Minibinder designs against a Legionella anti-anti-sigma factor

The binder covers a largely hydrophobic surface of the Legionella anti-anti-sigma factor, formed by helices and adjoining loops, with charged side chains at its rim.

Target: MNSSSFIPAEHLLFTTVEAERKRLLDYCCSSTGKLLTIDLNKVSQCDSAGLAFLIEFKRLARIYNKQGKIKGITNAIFALAEFCGVDQILVEEHQE

Starting binder, 63 residues: MSEELTEEEEKELVERVKRLYKERYGEEPDTEFVKWVVRIFADVKGKDQLRKFLPKFVVYYPQ

Computed backbone of the complex, before any changes:
């Protein structure tokens, strides 16, 4: 079990994200390291529900007192994040 | 005090998202899942901004 990256399904959409949420919670809860990582390399489609999923990842990492890092943000996903005004949240490493 | 969505405001936004989903996909979405999406964005953007952008970006596909 491990400190490896969470790898979501190919589609992070309103139609698919609900099933992915359970896997994400399990990953964030059971990981033993202080760094949680999502790797978006396989993600080919993302809508605003997909963005909500990524935002929740950041929040879950914080709840479990861990750092949440998102890797593999494609130009398409970043453009959607900019359109929705949440791009900084997805790339930001926090100091409070 | 109350930067959070009221129960009535959340219900309005949820119904709006459900209508957009049905228009786009031809089926009803899960209500609790839509509530979750609305709450996530409300926490980040605030309810006034969410009302402005929700109809445009909830069902958006990047290339």
């Amino acid at each position: 079990m491990n400190s490896s990256s969470f790898i979501p399904a190919e589609h992070l959409l309103f139609t698919t994200v609900e099933a992915e949420r359970k896997r994400l919670l399990d990953y964030c809860c059971s990981s033993t390291g202080k760094l949680l990582t999502i790797d978006l390399n396989k993600v080919s489609q993302c809508d605003s529900a997909g963005l909500a999923f990524l935002i929740e990842f950041k929040r879950l990492a914080r709840i479990y007192n861990k750092q949440g890092k998102i890797k593999g943000i494609t130009n398409a996903i970043f453009a959607l994040a900019e359109f929705c005004g949440v791009d900084q949240i997805l790339v930001e490493e926090h100091q409070e | 005090m109350s930067e959070e969505l009221t129960e009535e405001e959340e219900k309005e936004l949820v119904e709006r998202v459900k209508r957009l989903y049905k228009e786009r996909y031809g089926e009803e979405p899960d209500t609790e899942f839509v509530k979750w999406v609305v709450r996530i964005f409300a926490d980040v953007k605030g309810k006034d901004q969410l009302r402005k952008f929700l109809p445009k970006f909830v069902v958006y596909y990047p290339q």

All structures and outcomes here are computed rather than measured, so real binding may differ.

1. With Trp36Lys/Phe57Trp engineered into the starting binder, the target is predicted to find it a far looser partner. Binder Trp36 lies against target Val17, Arg21, Ala52 and Phe53 and hydrogen-bonds to Glu56, while binder Phe57 meets target Ser48. The variant cannot be placed reliably, so its contacts offer no explanation. The starting binder remains the current lead.

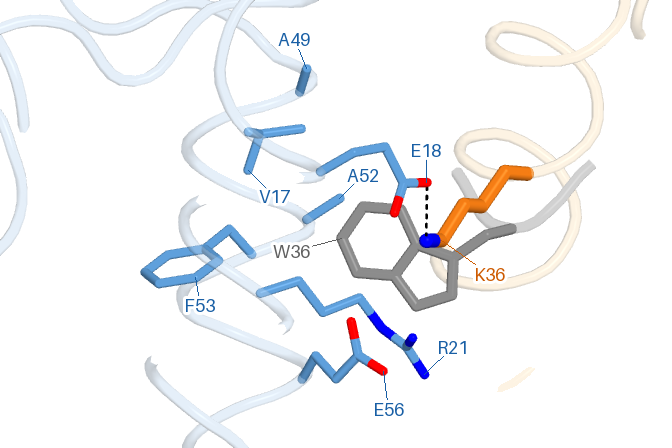
Trp36Lys near target Arg21, Phe53 and Glu56, with the old side chain gray, the new one orange and target residues blue. Each close-up shows one of several predicted models, with close polar atoms joined by dashes; some don't hold up in repeat predictions, and the text doesn't count them.

2. Ile40Thr/Lys45Ile raises predicted binding potency and is carried forward. In the binder's second helix, Thr40 keeps isoleucine's contacts with target Ala52 and Ile55. Binder Lys45 rests on target Val86, whereas Ile45 only grazes that region, and binder Trp36 loses its hydrogen bond. These contacts do not explain the gain.

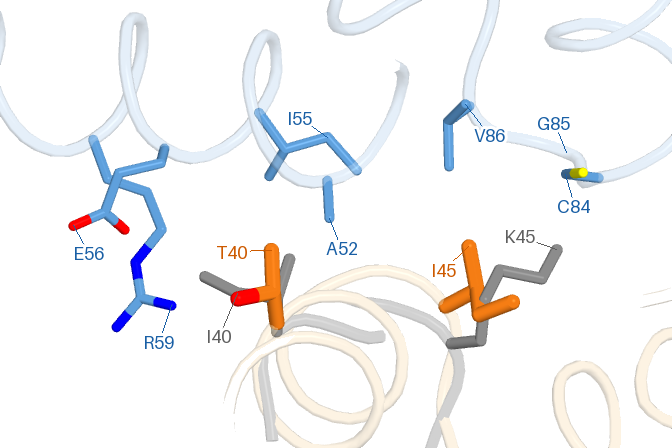
Ile40Thr/Lys45Ile with target Ala52, Ile55 and Val86.

3. Relative to the current lead, Phe33Thr/Trp36Phe is predicted to bind better, and both substitutions stay. Binder residue 33 gives up target Val17, Glu18 and Arg21 but keeps Phe14, which binder Val34 now also reaches. Binder Phe36 retains target Arg21, Ala52, Phe53 and Glu56. Smaller side chains may let the second helix settle better, although some contacts elsewhere disappear.

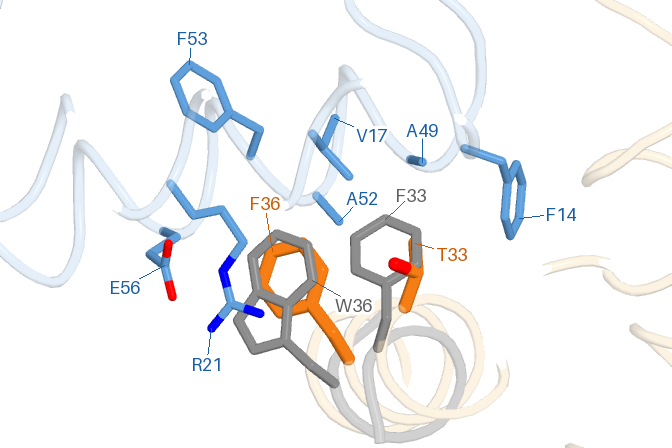
Phe33Thr/Trp36Phe with target Phe14, Arg21 and Phe53.

4. Phe36Glu/Gln63Tyr is expected to impair binding severely. Binder Glu36 forms a salt bridge with target Arg21, but abandons Ala52 and Phe53 and sits near the like-charged Glu56. Lost packing and repulsion plausibly outweigh the new ion pair. The binder's terminal residue 63 makes only glancing contact in either form.

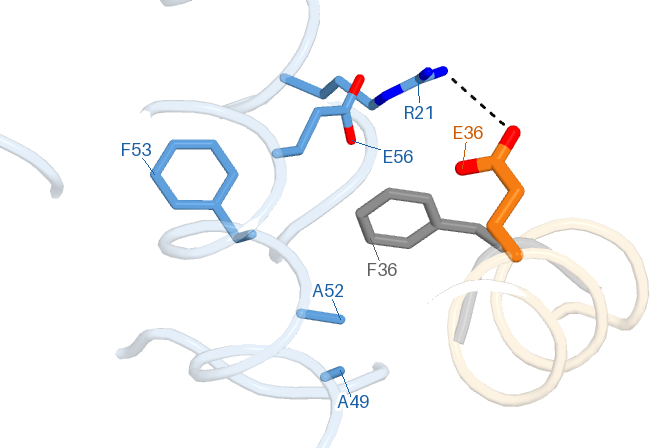
Phe36Glu with target Arg21, Phe53 and Glu56.

5. Taken as a pair, Phe41Trp/Phe57Gln appears to disfavor binding in the prediction. Binder Trp41 hydrogen-bonds to the target Ser48 backbone but loses phenylalanine's packing against Ser48, Ala52 and Ile55, suggesting that the larger ring fits poorly. Binder Gln57 shifts to target Cys84, giving up a backbone hydrogen bond to Ser48. Either change could be responsible.

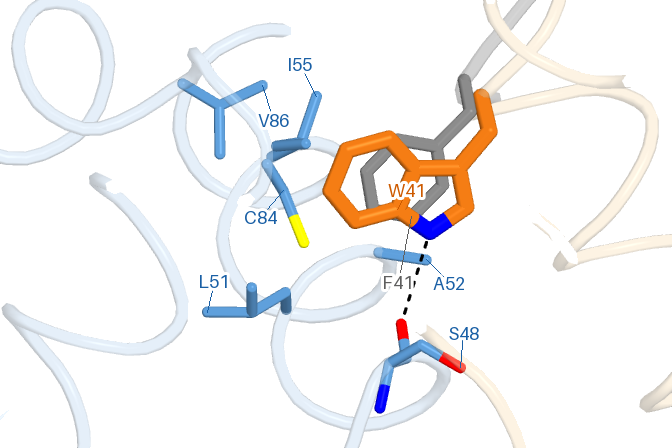
Phe41Trp with target Ser48, Leu51 and Val86.

6. If Phe36Val/Phe41Leu/Gln63His is introduced, the binder is expected to become a much looser partner. No dependable bound arrangement emerges. Shrinking both binder rings that flank target Ala52 may leave too little hydrophobic packing, but there are no contacts to confirm this.

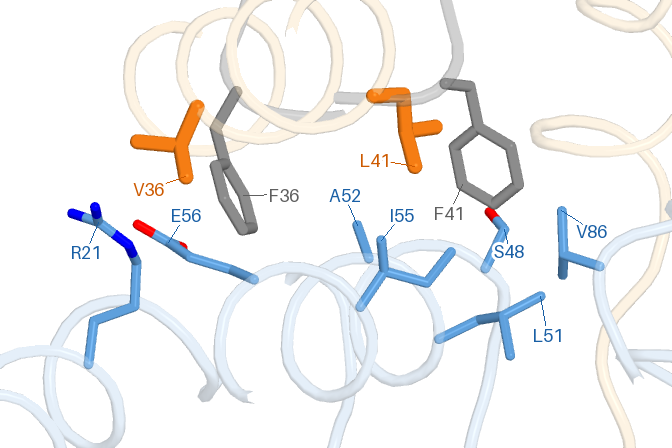
Phe36Val/Phe41Leu with target Leu51, Ala52 and Ile55.

7. Phe53Asn/Phe57Leu renders the modelled binder more potent at binding, and this becomes the current lead. In the third helix, binder residue 53 has no persistent target contact before or after, and Leu57 preserves the packing and backbone hydrogen bond with target Ser48. Binder Val59 gains target Phe83 as binder Pro62 leaves target Leu80, so the benefit may come from a repositioned tail.

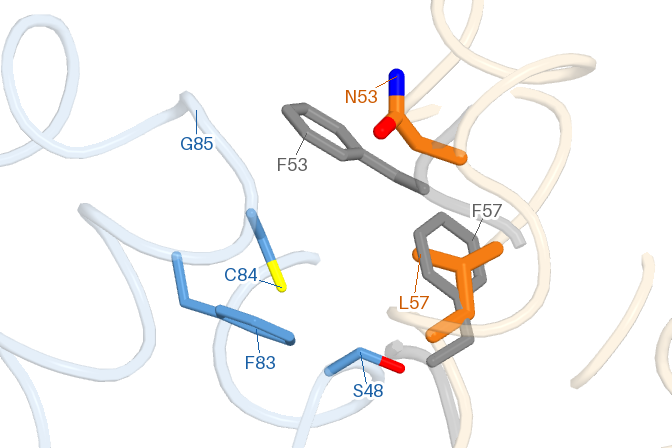
Phe53Asn/Phe57Leu with target Ser48, Phe83 and Cys84.

8. Compared with the current lead, Met1Asn/Val44Ala/Tyr61Phe is expected to bind better, and all three are kept. Binder Tyr61 only brushes target Cys46, whereas Phe61 rests on target Ala79, Leu80 and Phe83. Losing the hydroxyl may suit this nonpolar patch, though that substitution is not isolated. Binder Ala44 keeps target Ile55 but releases Val86 and Ile89, and binder residue 1 makes no lasting contact.

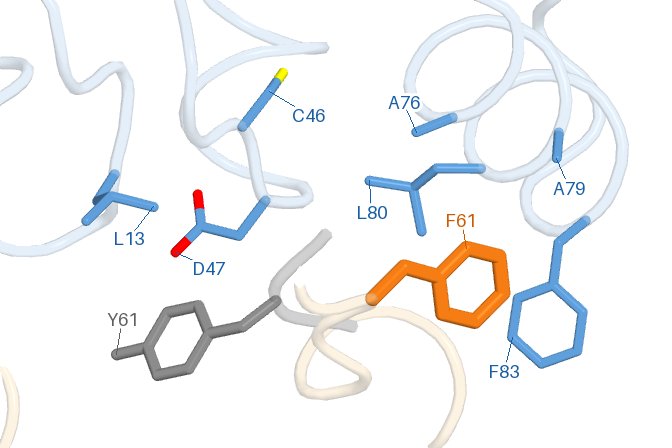
Tyr61Phe with target Ala79, Leu80 and Phe83.

9. Glu7Pro/Val59Ile makes little difference to predicted binding and is not retained. Binder position 7, in the first helix, has no stable target contact. In the binder's tail, Ile59 leans on target Phe83 just as valine does.

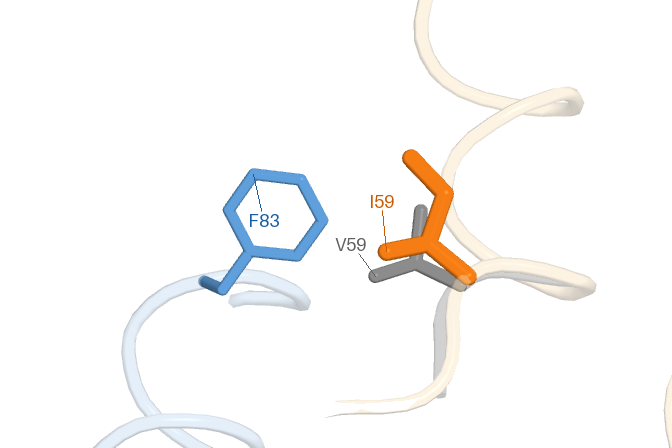
Val59Ile with target Phe83.

10. Taken together, Val34His/Lys56Phe appears to disfavor modelled binding strongly. Binder His34 still meets target Phe14, but brings a more polar group to it. Binder Phe56 touches target Phe83 and Cys84, yet cannot supply lysine's hydrogen bond to the Phe83 backbone. Either could account for the drop.

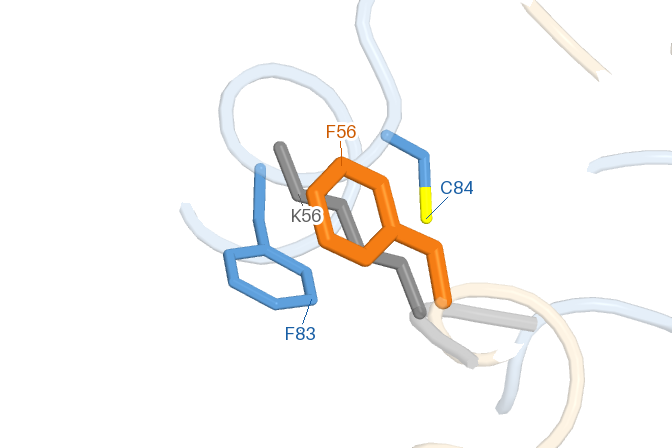
Lys56Phe with target Phe83 and Cys84.

11. With Lys35Arg/Val59Ile built in, the binder is predicted to be an essentially unchanged partner, and the current lead stands. Binder residue 35 stays positive without engaging the target, and Ile59 again finds only target Phe83.

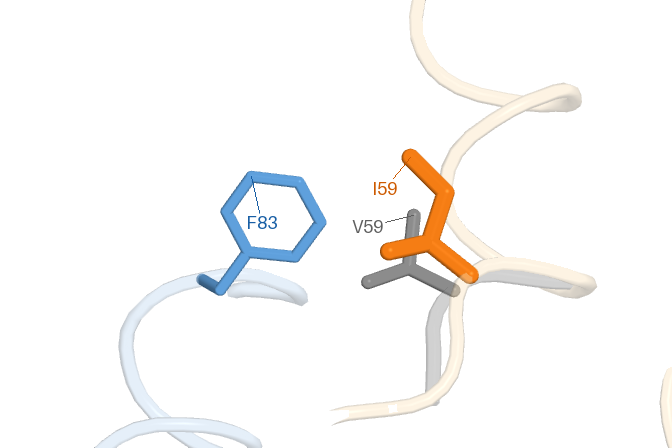
Val59Ile beside target Phe83.

12. Leu57Phe/Gln63Glu lowers computed binding potency. Binder Phe57 keeps the backbone hydrogen bond and adds packing on target Ser48 and Cys84, but binder Lys56 loses its bond to target Phe83. Binder Gln63 lies against target Ser44 and Gln45, while Glu63 merely skims Ser44. The added packing apparently fails to repay these losses.

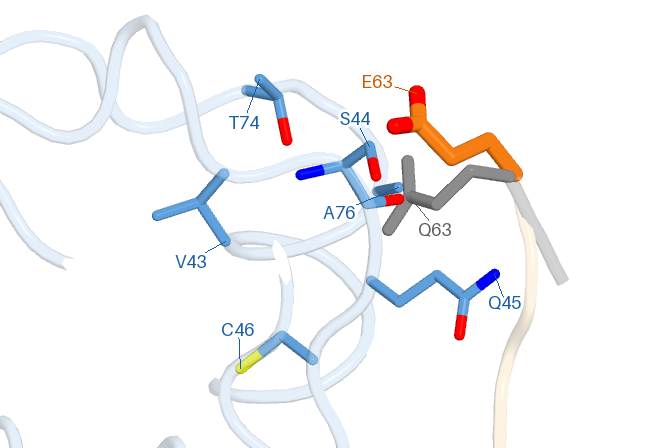
Gln63Glu with target Ser44 and Gln45.

13. Against the current lead, Phe36Leu/Phe41Leu is predicted to bind far worse. Binder Leu36 no longer reaches target Phe53. Binder Leu41 scarcely meets target Ile55 and Val86, whereas phenylalanine nestles among Ser48, Leu51, Ala52, Cys84 and Val86. The binder's Lys56 hydrogen bond also goes. Hydrophobicity without the rings' reach seems insufficient.

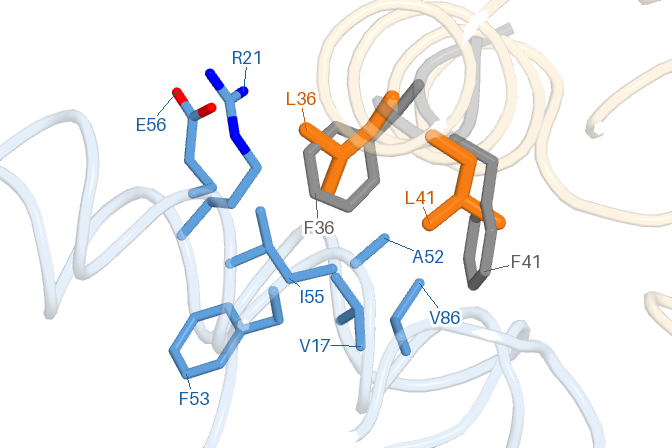
Phe36Leu/Phe41Leu with target Phe53, Ile55 and Val86.

14. Asp30Ser/Val59Ile leaves computed binding about the same and is not adopted. Binder Ser30 removes a negative charge near target Glu18, while binder Ile59 keeps valine's contact with target Phe83. The repulsion may be weak, perhaps because water screens it.

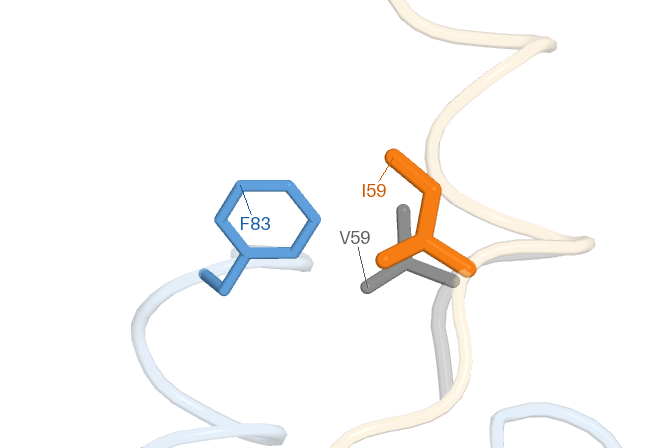
Val59Ile next to target Phe83.

15. In combination, Phe36Tyr/Leu57Ser is predicted to disfavor binding heavily. Binder Tyr36 adds hydrogen bonds to target Glu56 and the backbone of Ala52 and Phe53, but loses packing on Phe53. Binder Ser57 trades the hydrogen bond to target Ser48 for contact with Cys84. Binder Lys56, Val59 and Phe61 also lose interactions, suggesting a loosened C-terminal segment.

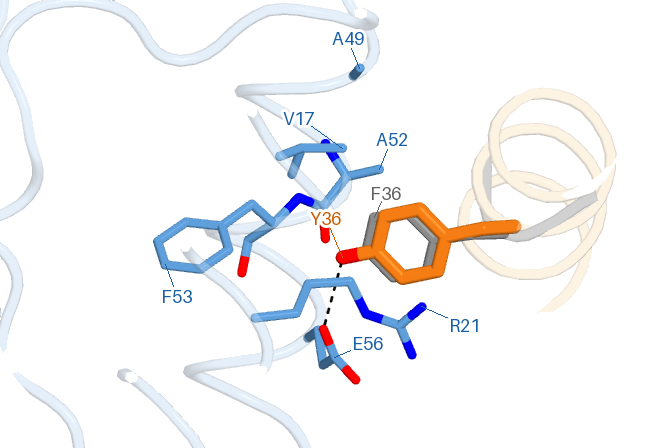
Phe36Tyr with target Ala52, Phe53 and Glu56.

16. If the binder carries Phe36Tyr/Phe41Thr, the target is expected to find it a far looser partner. Binder Tyr36 makes the same hydrogen bonds as in design 15 and this time keeps phenylalanine's packing, but Thr41 falls out of steady contact. The vacated site around target Leu51 is a plausible cause, though burying the tyrosine hydroxyl may also carry a cost.

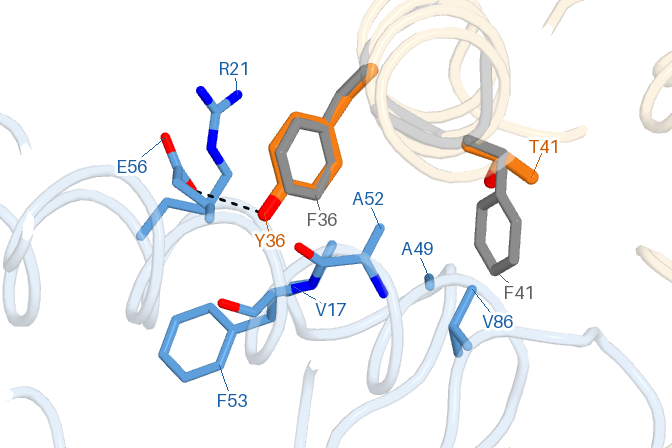
Phe36Tyr/Phe41Thr with target Ala52, Phe53, Glu56 and Val86.

The best design overall is design 8, predicted to bind far better than the start. It carries Met1Asn/Phe33Thr/Trp36Phe/Ile40Thr/Val44Ala/Lys45Ile/Phe53Asn/Phe57Leu/Tyr61Phe.

Final binder: NSEELTEEEEKELVERVKRLYKERYGEEPDTETVKFVVRTFADAIGKDQLRKNLPKLVVYFPQ

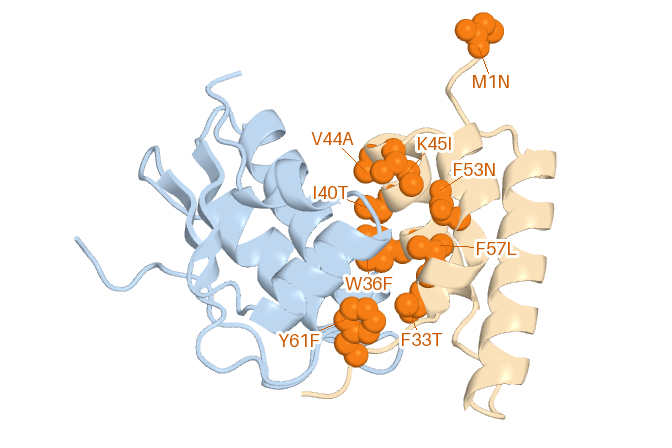
The final complex, with the target pale blue, the binder pale orange and side chains that differ from the start as orange spheres.

The predictions favor two phenylalanines on the binder's second helix: Phe36 against target Arg21, Ala52, Phe53 and Glu56, and Phe41 among target Leu51, Cys84 and Val86. Small side chains suffice at binder positions 33, 40 and 44, with Val34 and Val37 covering target Phe14. Toward the binder's C-terminus, the predictions favor Lys56 hydrogen-bonded to the target Phe83 backbone, Leu57 with its backbone bonded to target Ser48, and a nonpolar ring at 61 on target Ala79, Leu80 and Phe83. Binder position 59 accepts valine or isoleucine.

Since substitutions always come in groups, individual preferences remain inferences. On that basis, the predictions argue against charged, aliphatic or hydroxyl-bearing residues at binder position 36, larger or smaller ones at 41, polar ones at 57, and histidine at 34 combined with phenylalanine at 56. A new salt bridge or hydrogen bond does not rescue these designs when hydrophobic packing is lost.